Client: A methionine sits on a helix of the target, beside the binder's second and third helices. What surrounds it?

Consultant: A largely hydrophobic patch of this Lachnospiraceae arginine repressor, edged by charged residues. All structures and effects here are computed, and none is confirmed by experiment.

Client: The target sequence is: MTEVLQEGKNQHFKQASDFMSYFESLYPASESLTKQVQRAVKAMDLPKDAQGYFIINKTTEQIRQDDDIKHALSLSNASTTILTDATPVFLSLEPALCPYVKQLLLTSITFQDKILTITESSNGLLIYSSQPEQLEKLLQSFLVV

The starting minibinder, our first working design, is: SRRRREEAEREADEAADELARAVERMPNEELRRITRKALREARRLRAAGEPGGHVYLDLLAFILDKNEVPGDPALAELRRAVEYLRRALRRAQ

Co-folded model of the target and the binder:
């Protein structure tokens, strides 16, 4: 299993000469064959990744999907990070109210220093905090009245 | 012989037409683009009587093999049409 994955990883195509082992399996090696392959690779204008390698090991659907994701992320100046020291506190409520209550909590002066982020679930909110016990107590105070 | 060559040339014309139709039924824009380029060059070289047109189709076949999606009827049709033209060009040489 691991050896098969390593073999797939070693098939990198950056220039026309990288295709020659395939063509030499079909035809006798010659300078004429090499020139024909060079012209074909240039004329086909194959898609390349950011490092200049031809995108051979992805399906056409994968390439399209990857491009759509990249485009969507670029529209929002997206970024990523690993959250550390974030503990979820669960607030149970009607699913239809989750988007509204999430917005209220995220814009709340009272809650703003206790909330890192909020994820909607099917039956409530997961509210991530570095101060989970304080957040829970504060939320409980809103439930009584 | 001349009869065999004429039959191979008719078959190559037919195969090229079939590939042209198959590419237009391919939903993926990038695969349509590279297939059109390969077909155009193969046709140009054949019409000019120049060698090397088959190399474009061999390269295309390699790419399609790396991009196989089981159960995709448009991809299966495209692969069959490419192979049909490849065989026809070999016979016409």
């Amino acid at each position: 299993m691991t050896e098969v994955l390593q073999e797939g990883k070693n098939q990198h195509f950056k220039q026309a000469s990288d295709f020659m082992s395939y063509f030499e399996s079909l035809y006798p090696a010659s300078e004429s064959l090499t020139k024909q392959v060079q012209r074909a690779v240039k004329a086909m204008d194959l898609p390349k990744d950011a490092q200049g390698y031809f995108i051979i090991n992805k399906t056409t659907e994968q390439i399209r999907q990857d491009d759509d994701i990249k485009h969507a992320l670029s529209l929002s100046n997206a970024s990523t990070t690993i959250l550390t020291d974030a503990t979820p506190v669960f607030l149970s409520l009607e699913p239809a109210l989750c988007p509204y209550v999430k917005q209220l909590l995220l814009t709340s002066i009272t809650f703003q220093d206790k909330i890192l982020t909020i994820t909607e679930s099917s039956n409530g909110l997961l509210i991530y905090s570095s101060q989970p016990e304080q957040l829970e107590k504060l939320l409980q105070s809103f439930l009584v009245v | 012989s001349r009869r065999r060559r004429e039959e191979a040339e008719r078959e190559a014309d037919e195969a090229a037409d079939e590939l042209a139709r198959a590419v237009e039924r391919m939903p993926n824009e990038e695969l349509r683009r590279i297939t059109r380029k390969a077909l155009r060059e193969a046709r140009r070289l054949r019409a000019a009587g120049e060698p090397g047109g088959h190399v474009y189709l061999d390269l295309l076949a390699f790419i399609l093999d790396k991009n196989e999606v089981p159960g995709d009827p448009a991809l299966a049709e495209l692969r069959r049409a490419v192979e049909y033209l490849r065989r026809a060009l070999r016979r016409a040489q």

True or false: changing the binder's Y to E at position 56 and L to F at position 59 loosens binding.

Consultant: False; predicted binding is tighter, and this becomes the working design. In helix 3, E56 adds a salt bridge to the target's R39. F59 keeps leucine's contacts with the target's F19, F23, A40, V41 and M44, and also reaches L46. Either edit could be responsible.

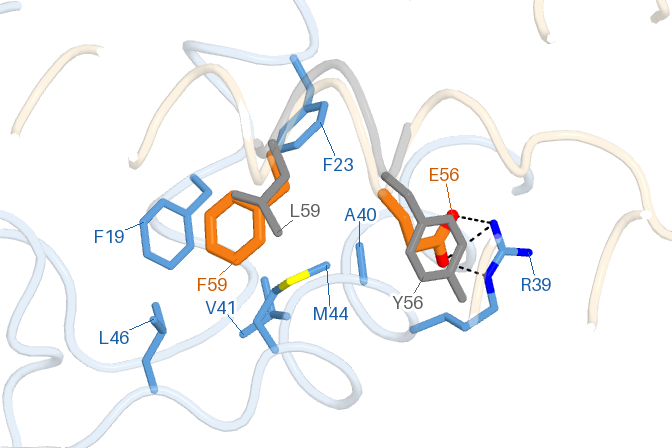
Y to E at 56 and L to F at 59 near the target's R39 and M44, with old side chains gray, new ones orange and target residues blue. Throughout, dashed lines are the polar contacts of just the one model drawn; the text goes by what most predictions agree on, which may be fewer bonds.

Client: Is the mutant with N to D at position 28 and H to S at position 54 worse?

Consultant: Yes, far worse in the prediction. The binder shifts, its loop residue 28 trading the target's I63 for T59 and T60. Serine largely loses histidine's contact with the target's Y27.

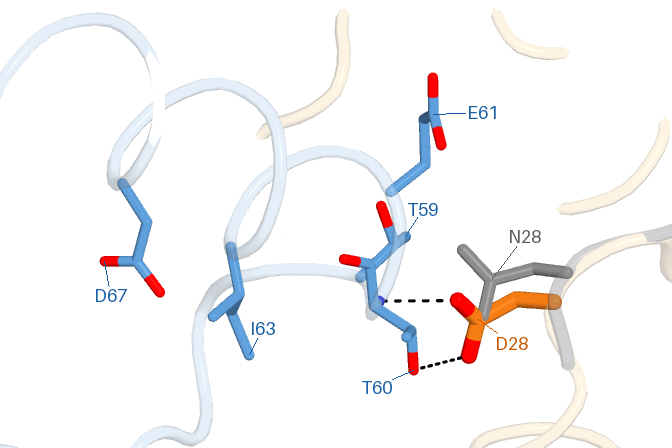
N to D at 28, with the target's T59, T60 and I63.

Client: Would E to L at position 30 with L to D at position 45 bind less well?

Consultant: Yes, much less well, as modelled. In helix 2, L30 finds the target's P47, but D45 abandons the target's R39 and the binder moves. An opposite charge does not guarantee a salt bridge.

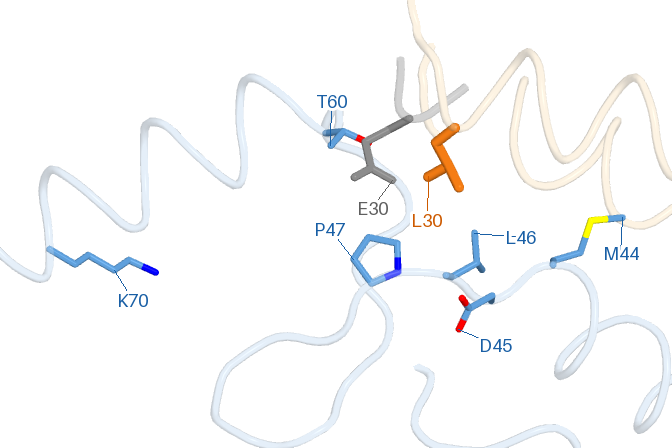
E to L at 30, with the target's L46 and P47.

Client: Tell me what L to M at position 45 and H to R at position 54 do to affinity.

Consultant: They lower predicted affinity. R54 still lies against the target's Y27, but methionine loses leucine's hold on the target's R39, a possible cause.

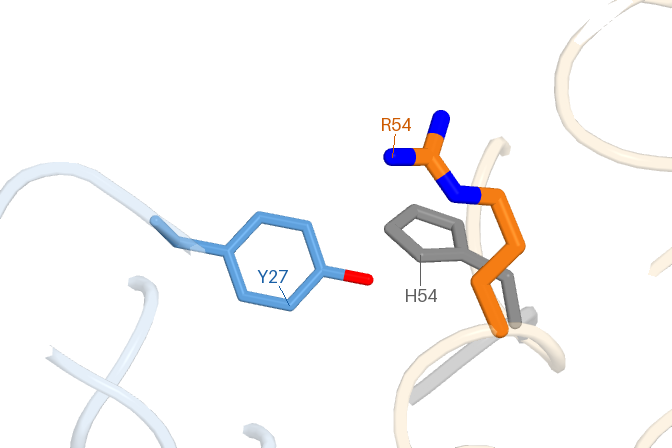
H to R at 54, with the target's Y27.

Client: Do E to L at position 56 and F to L at position 62 help or hurt?

Consultant: They hurt, by prediction. L56 cannot form the salt bridge. The ring at 62, in helix 3, touches the target's F13, F19, Y22 and I56; leucine keeps only Y22.

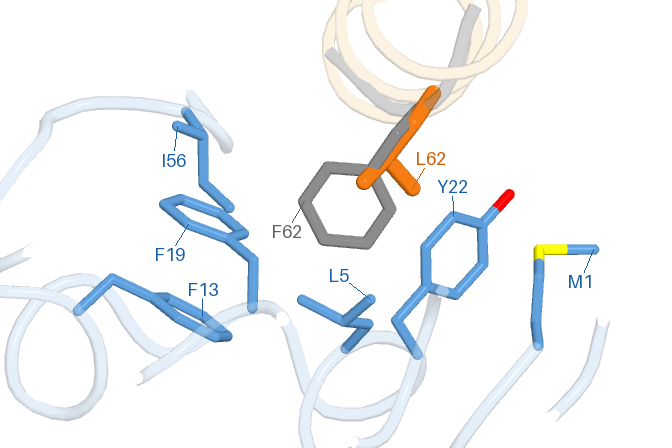
F to L at 62, with the target's F13, F19, Y22 and I56.

Client: True or false: R to E at position 33 with E to D at position 56 binds less tightly.

Consultant: False; computed binding is roughly equal, so the working design stays. E33, in helix 2, loses a hydrogen bond to the target's D45 backbone, while the shorter acid at 56 still pairs with the target's R39.

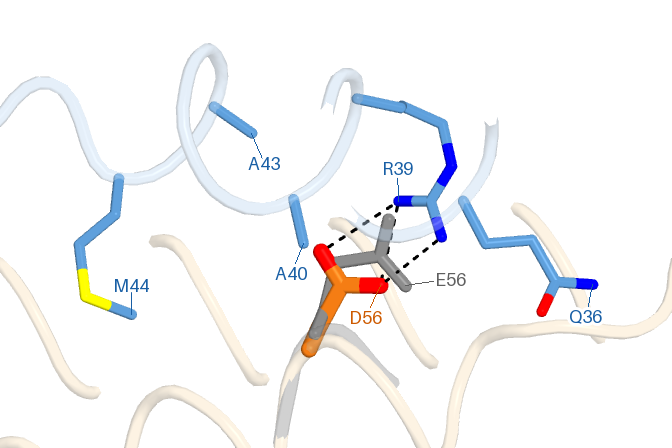
E to D at 56, with the target's R39 and A40.

Client: Is L to G at position 45 with E to W at position 56 worse?

Consultant: Yes, predicted to be far worse, with no reliable placement of the binder. Both original side chains meet the target's R39. Glycine may loosen helix 2 and tryptophan may crowd the interface, but no contacts confirm this.

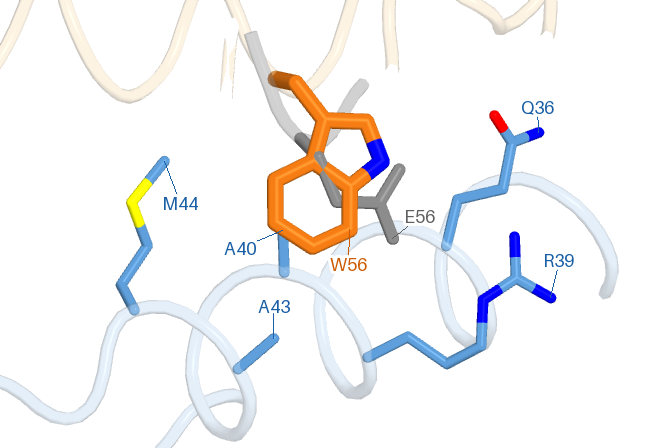
E to W at 56, with the target's R39, A40 and M44.

Client: Would H to V at position 54 with E to A at position 56 bind less well?

Consultant: No, about as well in the model, and neither edit is kept. Both new residues only graze the target. The binder's E50 now pairs with the target's R39, perhaps replacing the lost bridge.

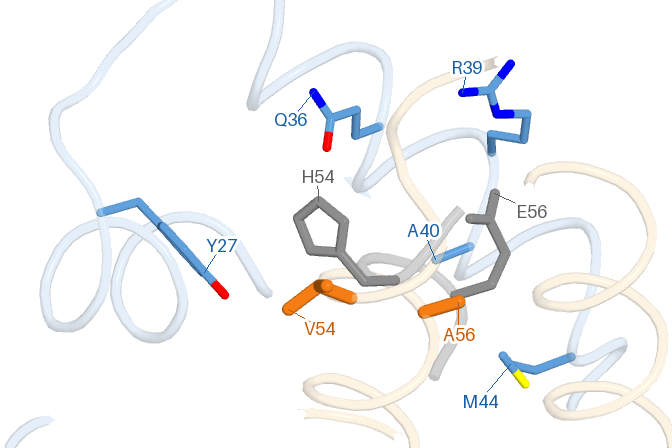
H to V at 54 and E to A at 56, with the target's Y27 and R39.

Client: Tell me what N to D at position 28 and I to M at position 63 do to affinity.

Consultant: They leave predicted affinity about unchanged, and are not adopted. The binder shifts, with D28 hydrogen bonding to the target's T59, and M63 touching the target's L46 as isoleucine does. So D28 can be tolerated, and its earlier setback may depend on serine at 54.

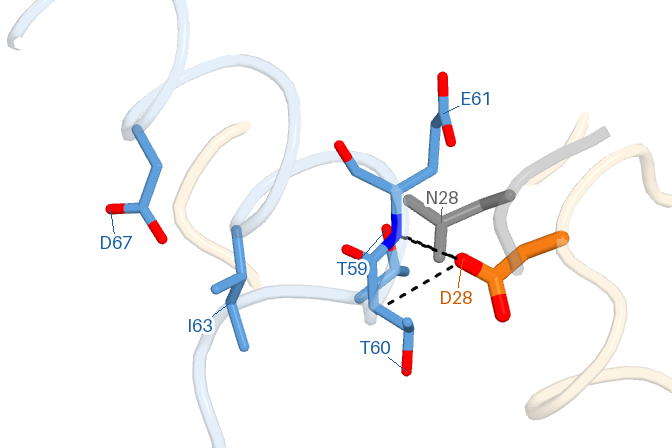
N to D at 28, with the target's T59, T60 and E61.

Client: Do K to W at position 37 and G to D at position 52 help or hurt?

Consultant: They hurt badly in the prediction, and the binder is displaced. Tryptophan in helix 2 still touches the target's M44 but forfeits lysine's salt bridge to the target's D45. Loop residue 52 loses its backbone hydrogen bond to the target's R39.

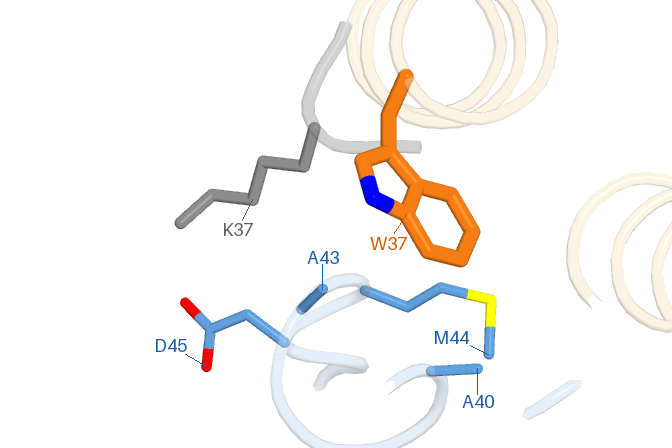
K to W at 37, with the target's M44 and D45.

Client: True or false: H to W at position 54 with V to S at position 55 binds less tightly.

Consultant: True, far less tightly by prediction, and no dependable complex emerges. V55 nestles against the target's F23, Q36 and V37, where polar serine plausibly fits poorly. Tryptophan's bulk could also matter.

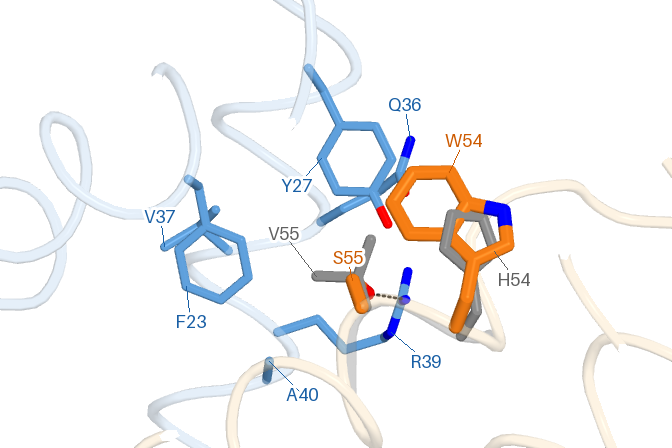
H to W at 54 and V to S at 55, with the target's F23, Y27 and V37.

Client: Is N to R at position 28 with D to I at position 58 worse?

Consultant: Yes, far worse as computed, with the binder's placement uncertain. D58, in helix 3, hydrogen bonds to the target's Y27, which isoleucine's side chain cannot do. Arginine's share is unknown.

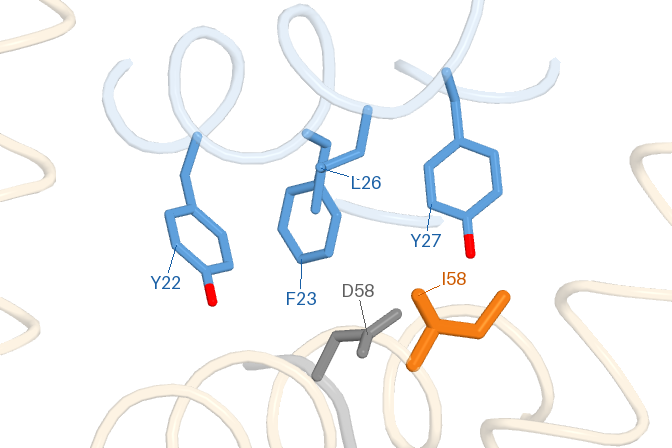
D to I at 58, with the target's Y22, L26 and Y27.

Client: Would R to Y at position 33 with E to M at position 41 bind less well?

Consultant: Yes, less well in the model. Y33 hydrogen bonds to the target's D45, and M41 keeps helix 2 against the target's A43. However, the binder's K37 loses its salt bridge to that aspartate, which may contribute.

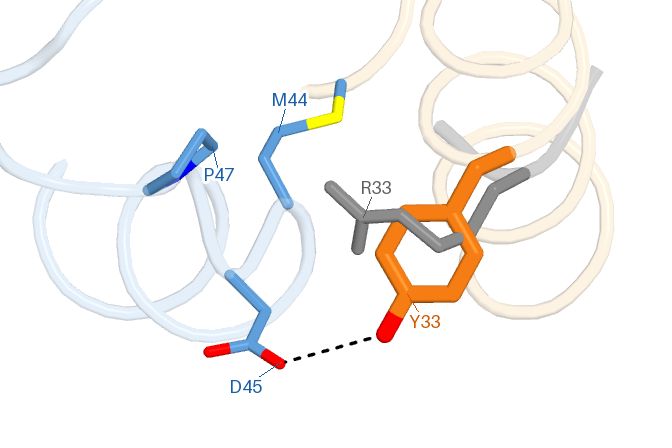
R to Y at 33, with the target's D45.

Client: Tell me what L to D at position 45 and K to L at position 66 do to affinity.

Consultant: They lower predicted affinity sharply. L66, in helix 3, picks up the target's F13 and I63, but the binder's D45 again lets go of the target's R39, and the binder shifts. Both mutants with this aspartate fare badly, making it a suspect.

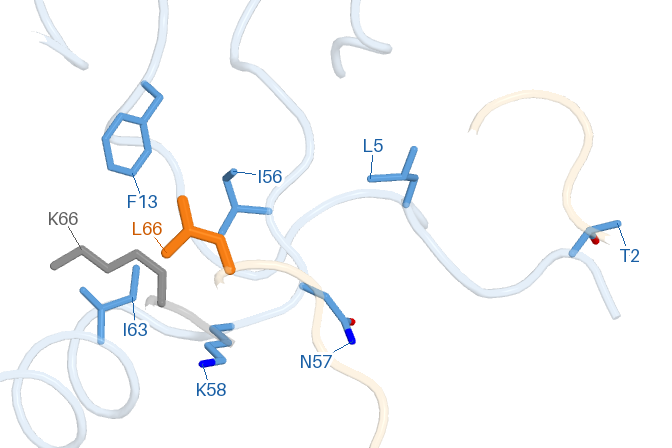
K to L at 66, with the target's F13, I56 and I63.

Client: Do A to V at position 38 and F to I at position 59 help or hurt?

Consultant: They hurt greatly by prediction, leaving no credible docking. Both positions face the target's M44. Valine may crowd it from helix 2, while branched isoleucine may fill the ring's space poorly.

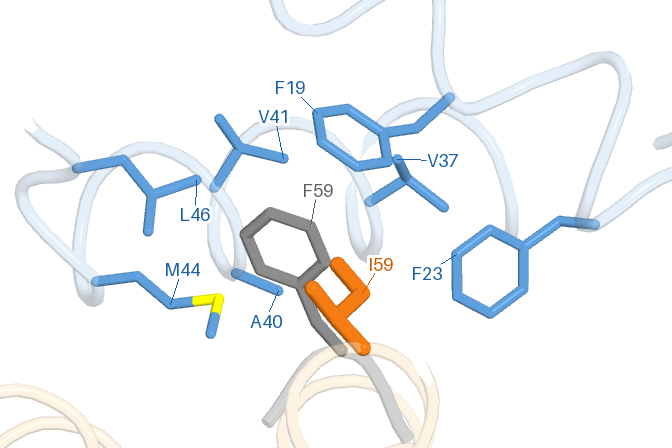
F to I at 59, with the target's F19, F23 and M44.

Client: True or false: F to Y at position 59 with K to F at position 66 binds less tightly.

Consultant: True; modelled binding is much weaker. Y59 loses the target's L46, and F66 adds the target's L5. Such small contact changes hardly explain the drop, though burying a hydroxyl in a hydrophobic pocket could.

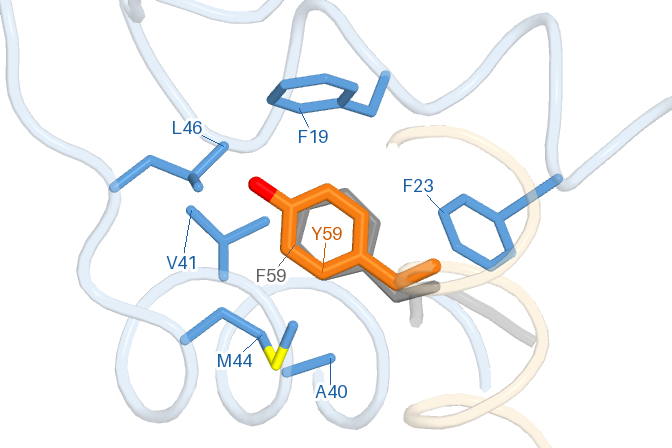
F to Y at 59, with the target's F19, F23 and L46.

Client: Is N to A at position 28 with I to A at position 63 worse?

Consultant: Yes, far worse in the prediction, with no trustworthy arrangement. The original side chains touch the target's I63 and L46, respectively. Alanine probably leaves gaps, there or within the binder.

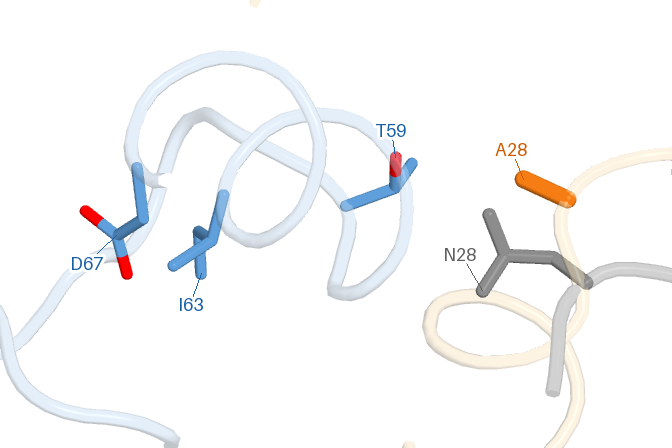
N to A at 28, with the target's T59 and I63.

Client: Would P to G at position 51 with F to L at position 62 bind less well?

Consultant: Yes, far less well, as computed. Loop residue 51 makes little contact either way, though glycine may add flexibility. L62 again loses the target's F13, F19 and I56, suggesting the ring matters.

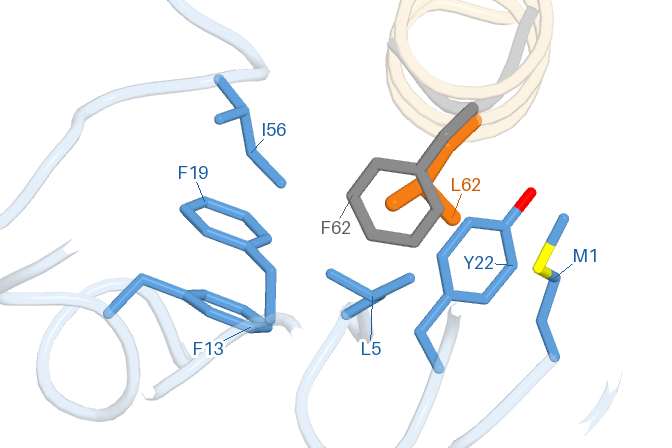
F to L at 62, with the target's F13, F19 and Y22.

Client: Tell me what E to F at position 30 and A to G at position 38 do to affinity.

Consultant: They raise predicted affinity, and both are kept. Where glutamate has no lasting contact, F30 rests on the target's P47, I55, I56 and K58. G38 draws back from the target's M44, which the binder's L60 now touches. The ring's added packing is a plausible cause, but neither edit appears alone.

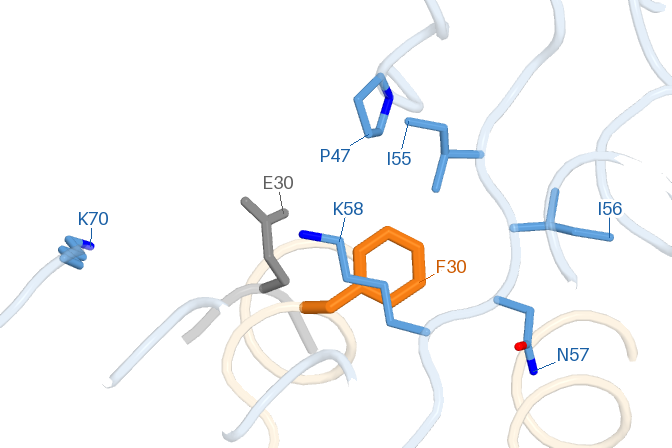
E to F at 30, with the target's P47, I55, I56 and K58.

Client: Which design is best overall?

Consultant: That mutant, carrying F30, G38, E56 and F59. It is confidently modelled and predicted to bind better than the start: SRRRREEAEREADEAADELARAVERMPNEFLRRITRKGLREARRLRAAGEPGGHVELDFLAFILDKNEVPGDPALAELRRAVEYLRRALRRAQ

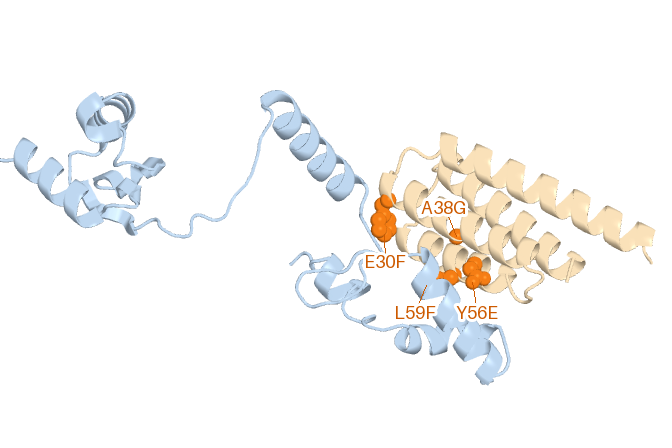
The final complex, with the target pale blue, the binder pale orange and side chains that differ from the start as orange spheres.

Client: What does this target want from a binder?

Consultant: The predictions favor a hydrophobic center, though paired edits make individual credit tentative. They favor phenylalanine at binder position 59 against the target's F19, F23 and M44, at 62 against its F13 and Y22, and at 30 against its P47 and I55. Valine suits 55, a sizeable nonpolar residue suits 63, and a small one suits 38.

Around the edge, they favor the binder's D58 for the target's Y27, and its K37 for the target's D45. The target's R39 is served by the binder's L45, the G52 backbone and an acid at 56, although alanine there can be tolerated.

They argue against aspartate or glycine at 45, hydroxyl groups at 55 or 59, leucine at 62, and tryptophan at 37, 54 or 56.